Biochemist: The target is fatty acid binding protein 1-A, liver, from Hyalella azteca: MAMTGKFVLSASDNYEAFLKAGGACDEAIKKASAAKPTLDIVESATGVTITTSAGDQSATNVITYGQDSPAELAGRKFTVNVSKTSSGYSGTLTLEGKTGQISADIDGSTLTRTMTYDGVTTKRTFTKQ

The starting minibinder is: MQELKNLVKSALDDEFGIDSDTVDVSIEEDKKEERYIVTLDMSNYKLENGEEYSVGILQVNVSKVTFDFTEDGVKDALSDLFMFAIFNQ

A model of the two together, with the target as the first chain:
Amino acid sequence: MAMTGKFVLSASDNYEAFLKAGGACDEAIKKASAAKPTLDIVESATGVTITTSAGDQSATNVITYGQDSPAELAGRKFTVNVSKTSSGYSGTLTLEGKTGQISADIDGSTLTRTMTYDGVTTKRTFTKQ
Amino acid sequence: MQELKNLVKSALDDEFGIDSDTVDVSIEEDKKEERYIVTLDMSNYKLENGEEYSVGILQVNVSKVTFDFTEDGVKDALSDLFMFAIFNQ
């Protein structure tokens, strides 16, 4: 599957503004901005499992194509709903009742993740290991 | 390690509204790095309406030397971990 692999953050655009729009506090934004996360992605015909690691923390998220992939942590509900594209996935992200956009696209060794929420767009580029 | 596990399960129940019996909490010791590895396996957790939960495994490493092994310290570490999980979709 095209997205399967291990990737490391190589570029980040407008991520602080995106996190602020999503409700992150200043301290969390500073920590996230300094991080260089690694993604471990396993793609199947039905979806993608993404393990994100940075510093002392890691999280595994499961996205099933063509349906809601909901989660609720600390009273905050978020849901992604994406469809498979020729080179990744594209769809919606809903957080606290507001809906934005989320997409991922792989081109050779470069994975680009784009997210828009509350009018703020971030683009993050990862390089395959 | 049992004391840390109890603090984690208590924080899930009391601070975050997560039924700790639905989460497989495990603590592993990394003696080489002098850390505990705290893992929350939420793979079998289901929302009230029966929908499948999309977050499977959360993990945070805490230093044996510098970590605040209290309710407040554990609460802070889990809060940071949950914010990490939410914003890295």

Structural biologist: All structures and binding outcomes here are predictions, with no measurements behind them.

Biochemist: Are the binder mutations V60→A and F82→Y likely to reinforce the interaction?

Structural biologist: No, they likely undermine it severely, so the starting design remains the parent sequence. V60, on a strand, only grazes target D56 and Q57, while helical F82 rests against target L73 and A74. The variant cannot be placed reliably. A hydroxyl may suit that nonpolar patch poorly, but neither mutation is isolated.

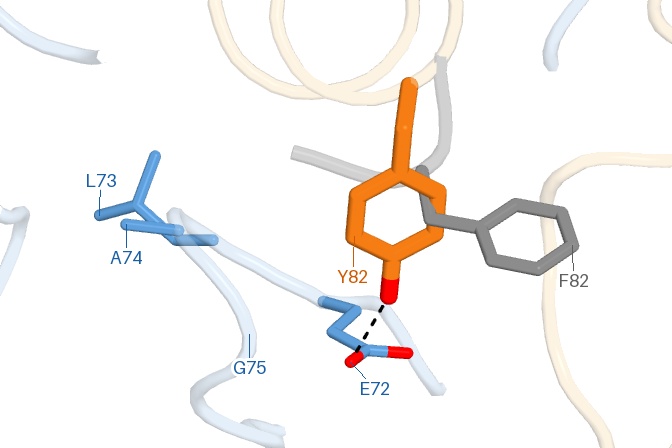
F82→Y beside target L73 and A74, with the old side chain gray, the new one orange and target residues blue. These views use one predicted model apiece and draw its polar contacts as dashes; the description keeps to bonds found in a majority of the models.

Biochemist: Is the L47→G, N61→F variant a poorer binder than the parent sequence?

Structural biologist: Yes, it is predicted to be poorer. Glycine removes L47's contact with target P70 and may loosen its strand. F61 keeps the packing and backbone hydrogen bond with target D56. Binder Y53 and V60 gain contacts, apparently without compensating.

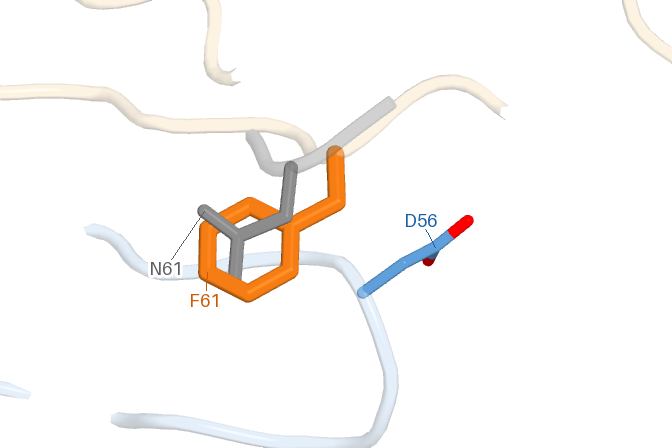
N61→F beside target D56.

Biochemist: Tell me whether combining F16→M, G56→N and F84→N gains or loses affinity.

Structural biologist: It loses a great deal of predicted affinity. Helical F84 lies across target strand residues 52–54 and 57–59, whereas asparagine offers just a hydrogen bond to target Q57. F16's packing on target A74 and G56's backbone bond to target T60 also fade. Losing the broad aromatic contact is a plausible cause, though all three could contribute.

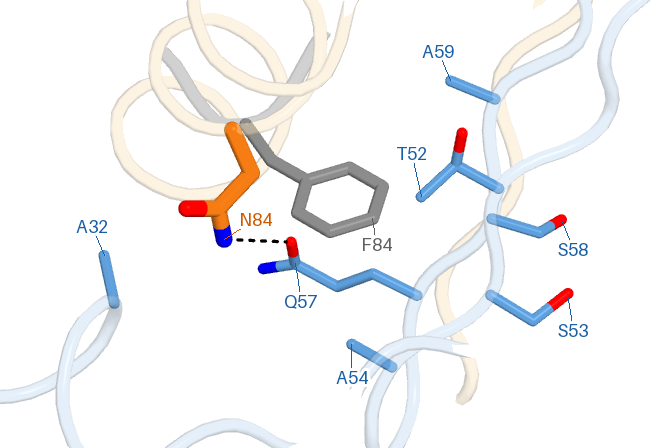
F84→N among target T52, S53, A54, Q57, S58 and A59.

Biochemist: Would swapping the parent sequence for the F82→Y, F84→V variant improve our hit?

Structural biologist: No, a major setback is predicted, with no dependable bound arrangement. Both mutations alter the same helix. Valine probably cannot cover the target strands as F84 does, and tyrosine again adds polarity where F82 meets target L73 and A74.

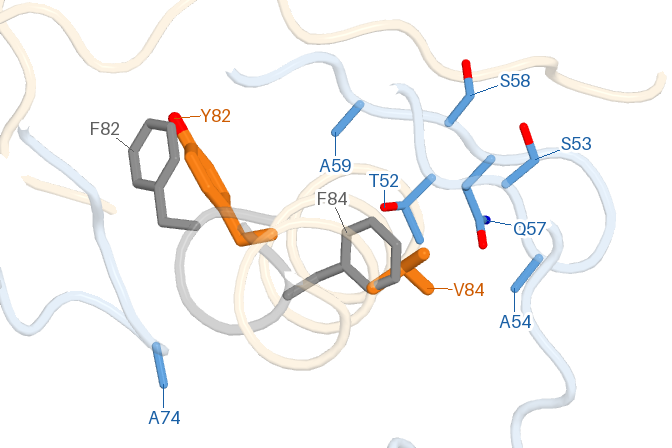
F84→V and F82→Y with target residues 52–54, 57–59 and A74.

Biochemist: Are M1→G, G17→K and N61→K likely to reinforce the interaction?

Structural biologist: Yes, it is likely reinforced, and all three enter the parent sequence. Loop positions 1 and 17 make no lasting target contact before or after, and K61 keeps asparagine's packing and backbone bond with target D56. Lysine near aspartate may be electrostatically favorable, but no salt bridge appears, so the contacts leave the gain unexplained.

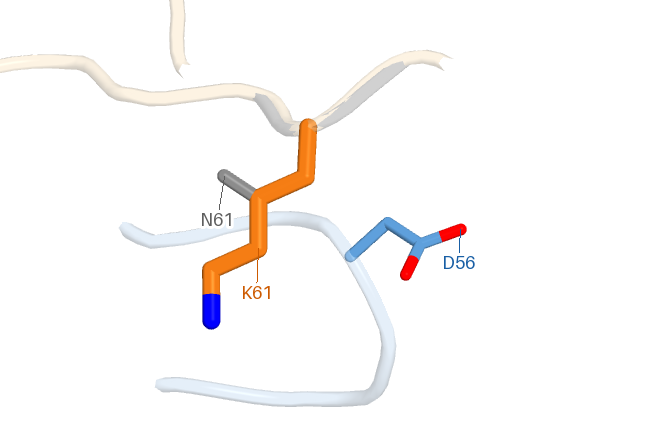
N61→K beside target D56.

Biochemist: Is the E48→L, V62→L variant a poorer binder than this parent sequence?

Structural biologist: No, it is modelled as a better binder, and both mutations carry forward. Neither loop position 48 nor strand position 62 steadily touches the target in either design. Nearby, binder Y45 gains a hydrogen bond to target E72's backbone, and L47 moves from target P70 to E72. Binder E51 leaves target D68 and P70 for another like charge, E72. The benefit may therefore be indirect.

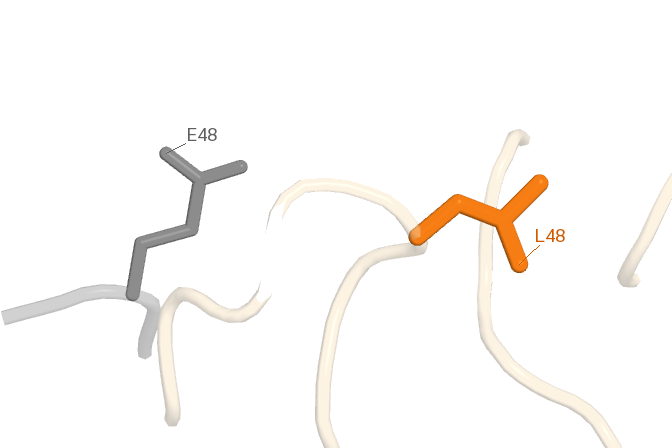
E48→L, with the old binder laid onto the new pose and no target residue close enough to draw.

Biochemist: Tell me whether I57→V with L58→N gains or loses affinity.

Structural biologist: Neither; computed affinity is about unchanged, so the parent sequence stays. Position 57 keeps its backbone bond to target T60, and 58 still lies against target A59. Strand pairing uses main-chain atoms, which may explain the tolerance.

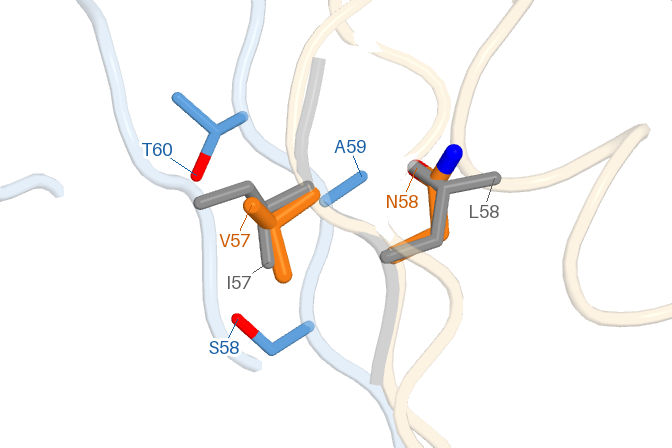
I57→V and L58→N alongside target S58, A59 and T60.

Biochemist: Would adopting L47→A and F84→Y improve our hit?

Structural biologist: No, the prediction is a setback. Y84 retains most of phenylalanine's packing and adds hydrogen bonds to the target backbone at 52–54. However, A47 loses leucine's contact with target E72, and binder R35 loses its salt bridge to target D56. The new bonds may not repay those losses or the cost of burying a hydroxyl.

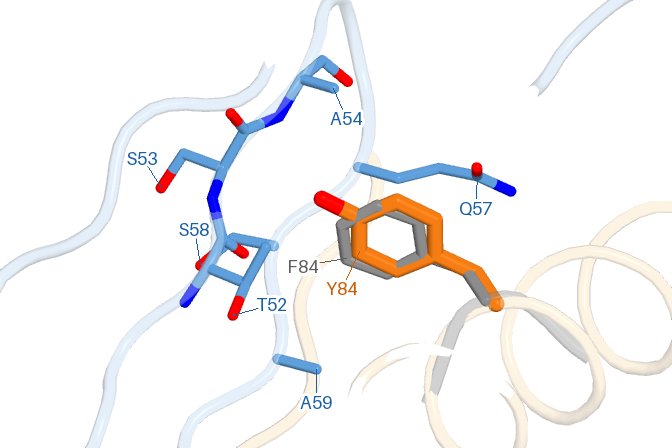
F84→Y among target residues 52–54 and 57–59.

Biochemist: Is the interaction likely to be reinforced by R35→Y, Y45→M and I57→V?

Structural biologist: No, likely undermined. Among these strand mutations, Y35 gives up the salt bridge to target D56, and M45 the hydrogen bond to target E72's backbone. Binder E51's salt bridge to target K77 also goes. V57 still pairs with target T60 and is tolerated in an earlier variant, so the other two mutations look more responsible.

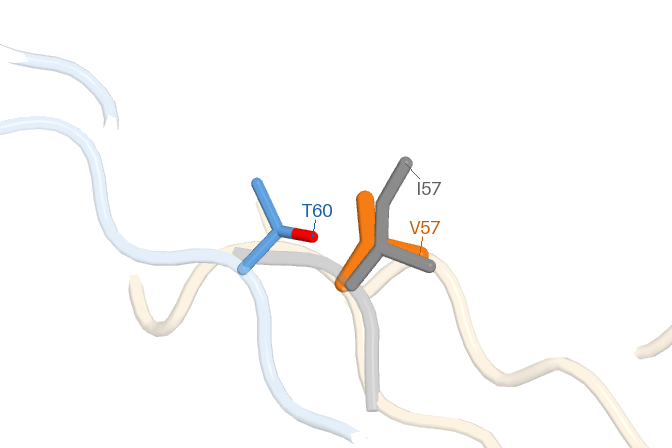
I57→V beside target T60.

Biochemist: Is the I57→Q, L58→V variant a poorer binder?

Structural biologist: No, it is predicted to be equivalent, and is not kept. The backbone bond to target T60 and packing on target A59 both persist, again suggesting that side-chain identity matters little here.

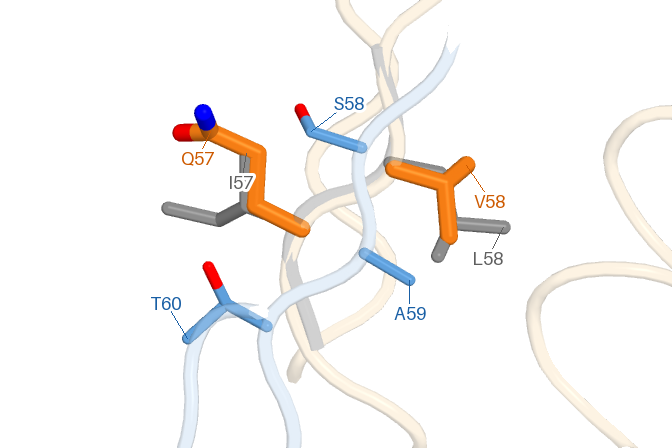
I57→Q and L58→V alongside target S58, A59 and T60.

Biochemist: Tell me whether L58→F with Q89→I gains or loses affinity.

Structural biologist: Neither; expected affinity is much the same, and the parent sequence stands. At the binder's C-terminus, isoleucine loses glutamine's hydrogen bond to target N61 but keeps the packing on target F78 and V80, while its backbone still bonds to target R113. F58 reaches target L73 as well as A59, possibly offsetting that loss.

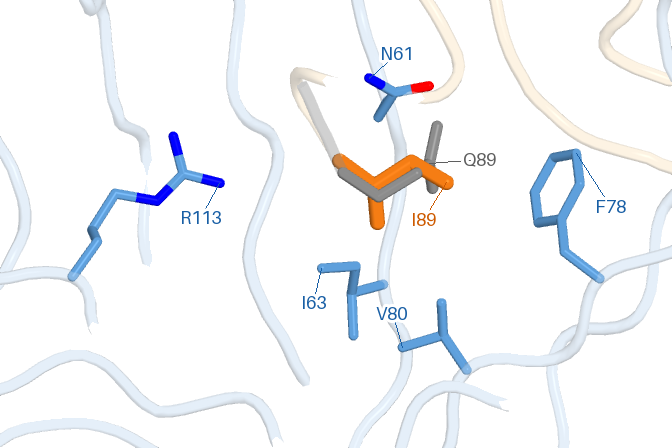
Q89→I among target N61, F78, V80 and R113.

Biochemist: Would switching to L47→I, I57→L and Q89→A improve our hit?

Structural biologist: No, it is a computed setback. A89 keeps its backbone bond to target R113 but no longer reaches N61, F78 or V80. I47 loses target E72, while L57 still pairs with target T60. Compared with isoleucine at 89, alanine may be too small, although position 47 could share the blame.

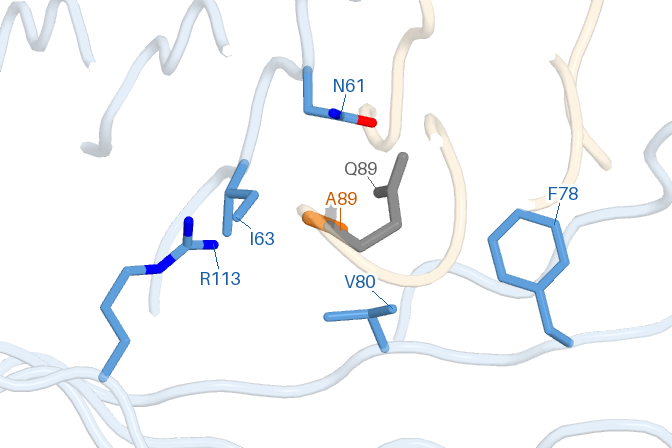
Q89→A among target N61, F78, V80 and R113.

Biochemist: Are M42→Q, L81→A and F87→N likely to reinforce the interaction?

Structural biologist: No, it is likely badly undermined. In the parent sequence, loop residue M42 touches target L73, while helical L81 meets target Q57 and F87 nestles against target L19, G22 and A24. The variant has no trustworthy pose. Removing so much hydrophobic surface at once is a reasonable explanation.

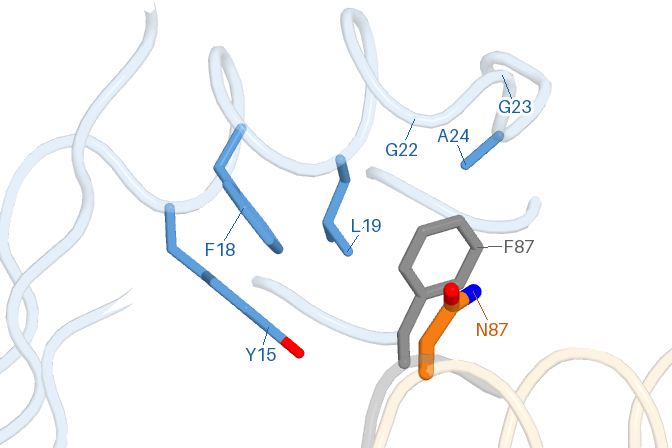
F87→N near target L19, G22 and A24, with the variant laid onto the earlier design's pose.

Biochemist: Is the E51→D, L81→M variant a poorer binder?

Structural biologist: No, it is modelled as equivalent, and is not adopted. On its strand, the shorter D51 loses both the salt bridge to target K77 and the repulsive approach to target E72, which may cancel out. M81 only brushes target Q57, suggesting that leucine's close packing there is dispensable.

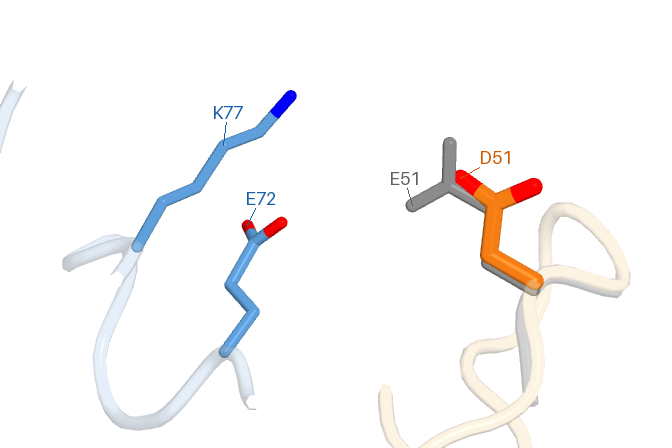
E51→D near target E72 and K77.

Biochemist: Tell me whether Q59→M with F87→Y gains or loses affinity.

Structural biologist: Neither; predicted affinity holds about level, leaving the parent sequence in place. M59 preserves the backbone pairing with target S58. Y87 still contacts target L19 and A24, loses G22, and hydrogen-bonds through its backbone to target Y15. Either aromatic ring seems acceptable.

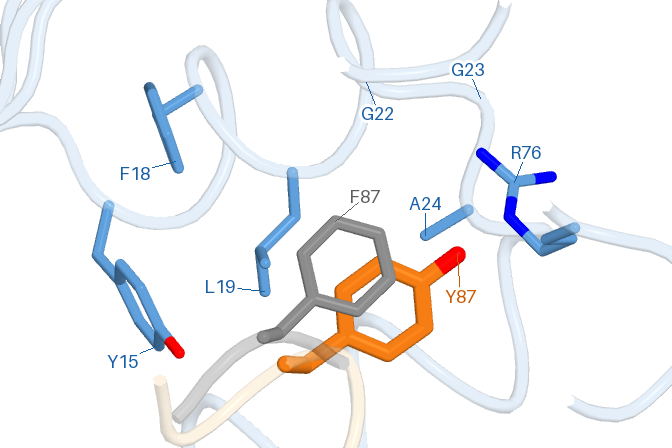
F87→Y among target Y15, L19, G22 and A24.

Biochemist: Would taking L58→V, Q59→A and F82→A improve our hit?

Structural biologist: No, a large setback is expected, and no convincing complex emerges. V58 is tolerated in an earlier variant, and Q59 pairs with target S58 through its backbone. That points toward losing F82's ring against target L73 and A74, although alanine might also weaken the strand at 59.

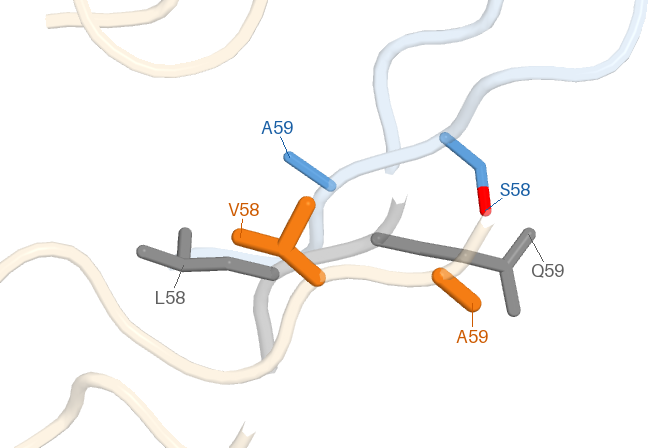
Q59→A and L58→V alongside target S58 and A59.

Biochemist: Is the interaction likely to be reinforced by L47→I and L81→F?

Structural biologist: No, it is likely greatly undermined. I47 and F81 still touch target E72 and Q57, respectively, but binder R35 and E51 lose their salt bridges to target D56 and K77. Altered branching or a bulkier ring might shift the fit, though the contacts don't fully explain so large a drop.

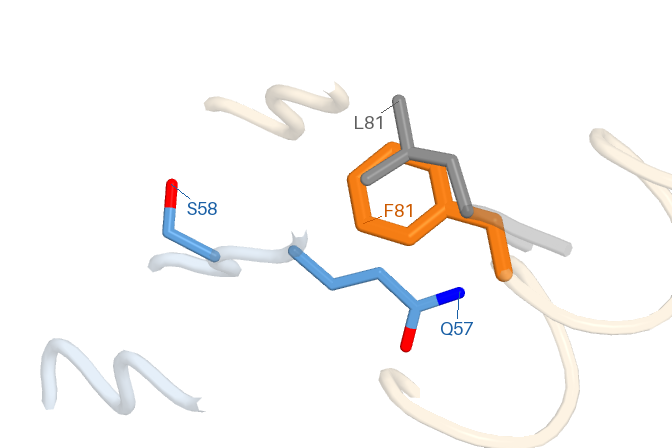
L81→F beside target Q57 and S58.

Biochemist: Which design comes out best overall?

Structural biologist: The predictions favor the one carrying M1→G, G17→K, E48→L, N61→K and V62→L: GQELKNLVKSALDDEFKIDSDTVDVSIEEDKKEERYIVTLDMSNYKLLNGEEYSVGILQVKLSKVTFDFTEDGVKDALSDLFMFAIFNQ

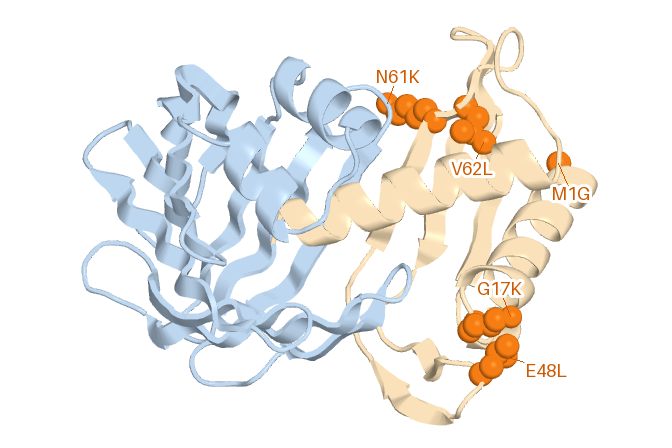
The whole final complex, with the target pale blue, the binder pale orange and side chains that differ from the start as orange spheres.

Biochemist: What does this target want from a binder?

Structural biologist: The predictions favor a binder strand whose positions 57, 59 and 61 pair with the backbone of target T60, S58 and D56, with considerable side-chain freedom at binder 57–59. Beside it, they favor a hydrophobic helix: F82 against target L73 and A74, F84 across the target strands, I86 against target L73, R76 and F78, and an aromatic ring at 87. Binder position 89 seems to need enough length, as in glutamine or isoleucine, to reach target F78 and V80. Around that core, they favor R35 for its salt bridge to target D56, and Y45 and L47 beside target E72.

They disfavor variants that shrink the helix's phenylalanines, put tyrosine at 82 or 84, put phenylalanine at 81, or replace L47. Because every variant combines mutations, each single-position preference remains an inference.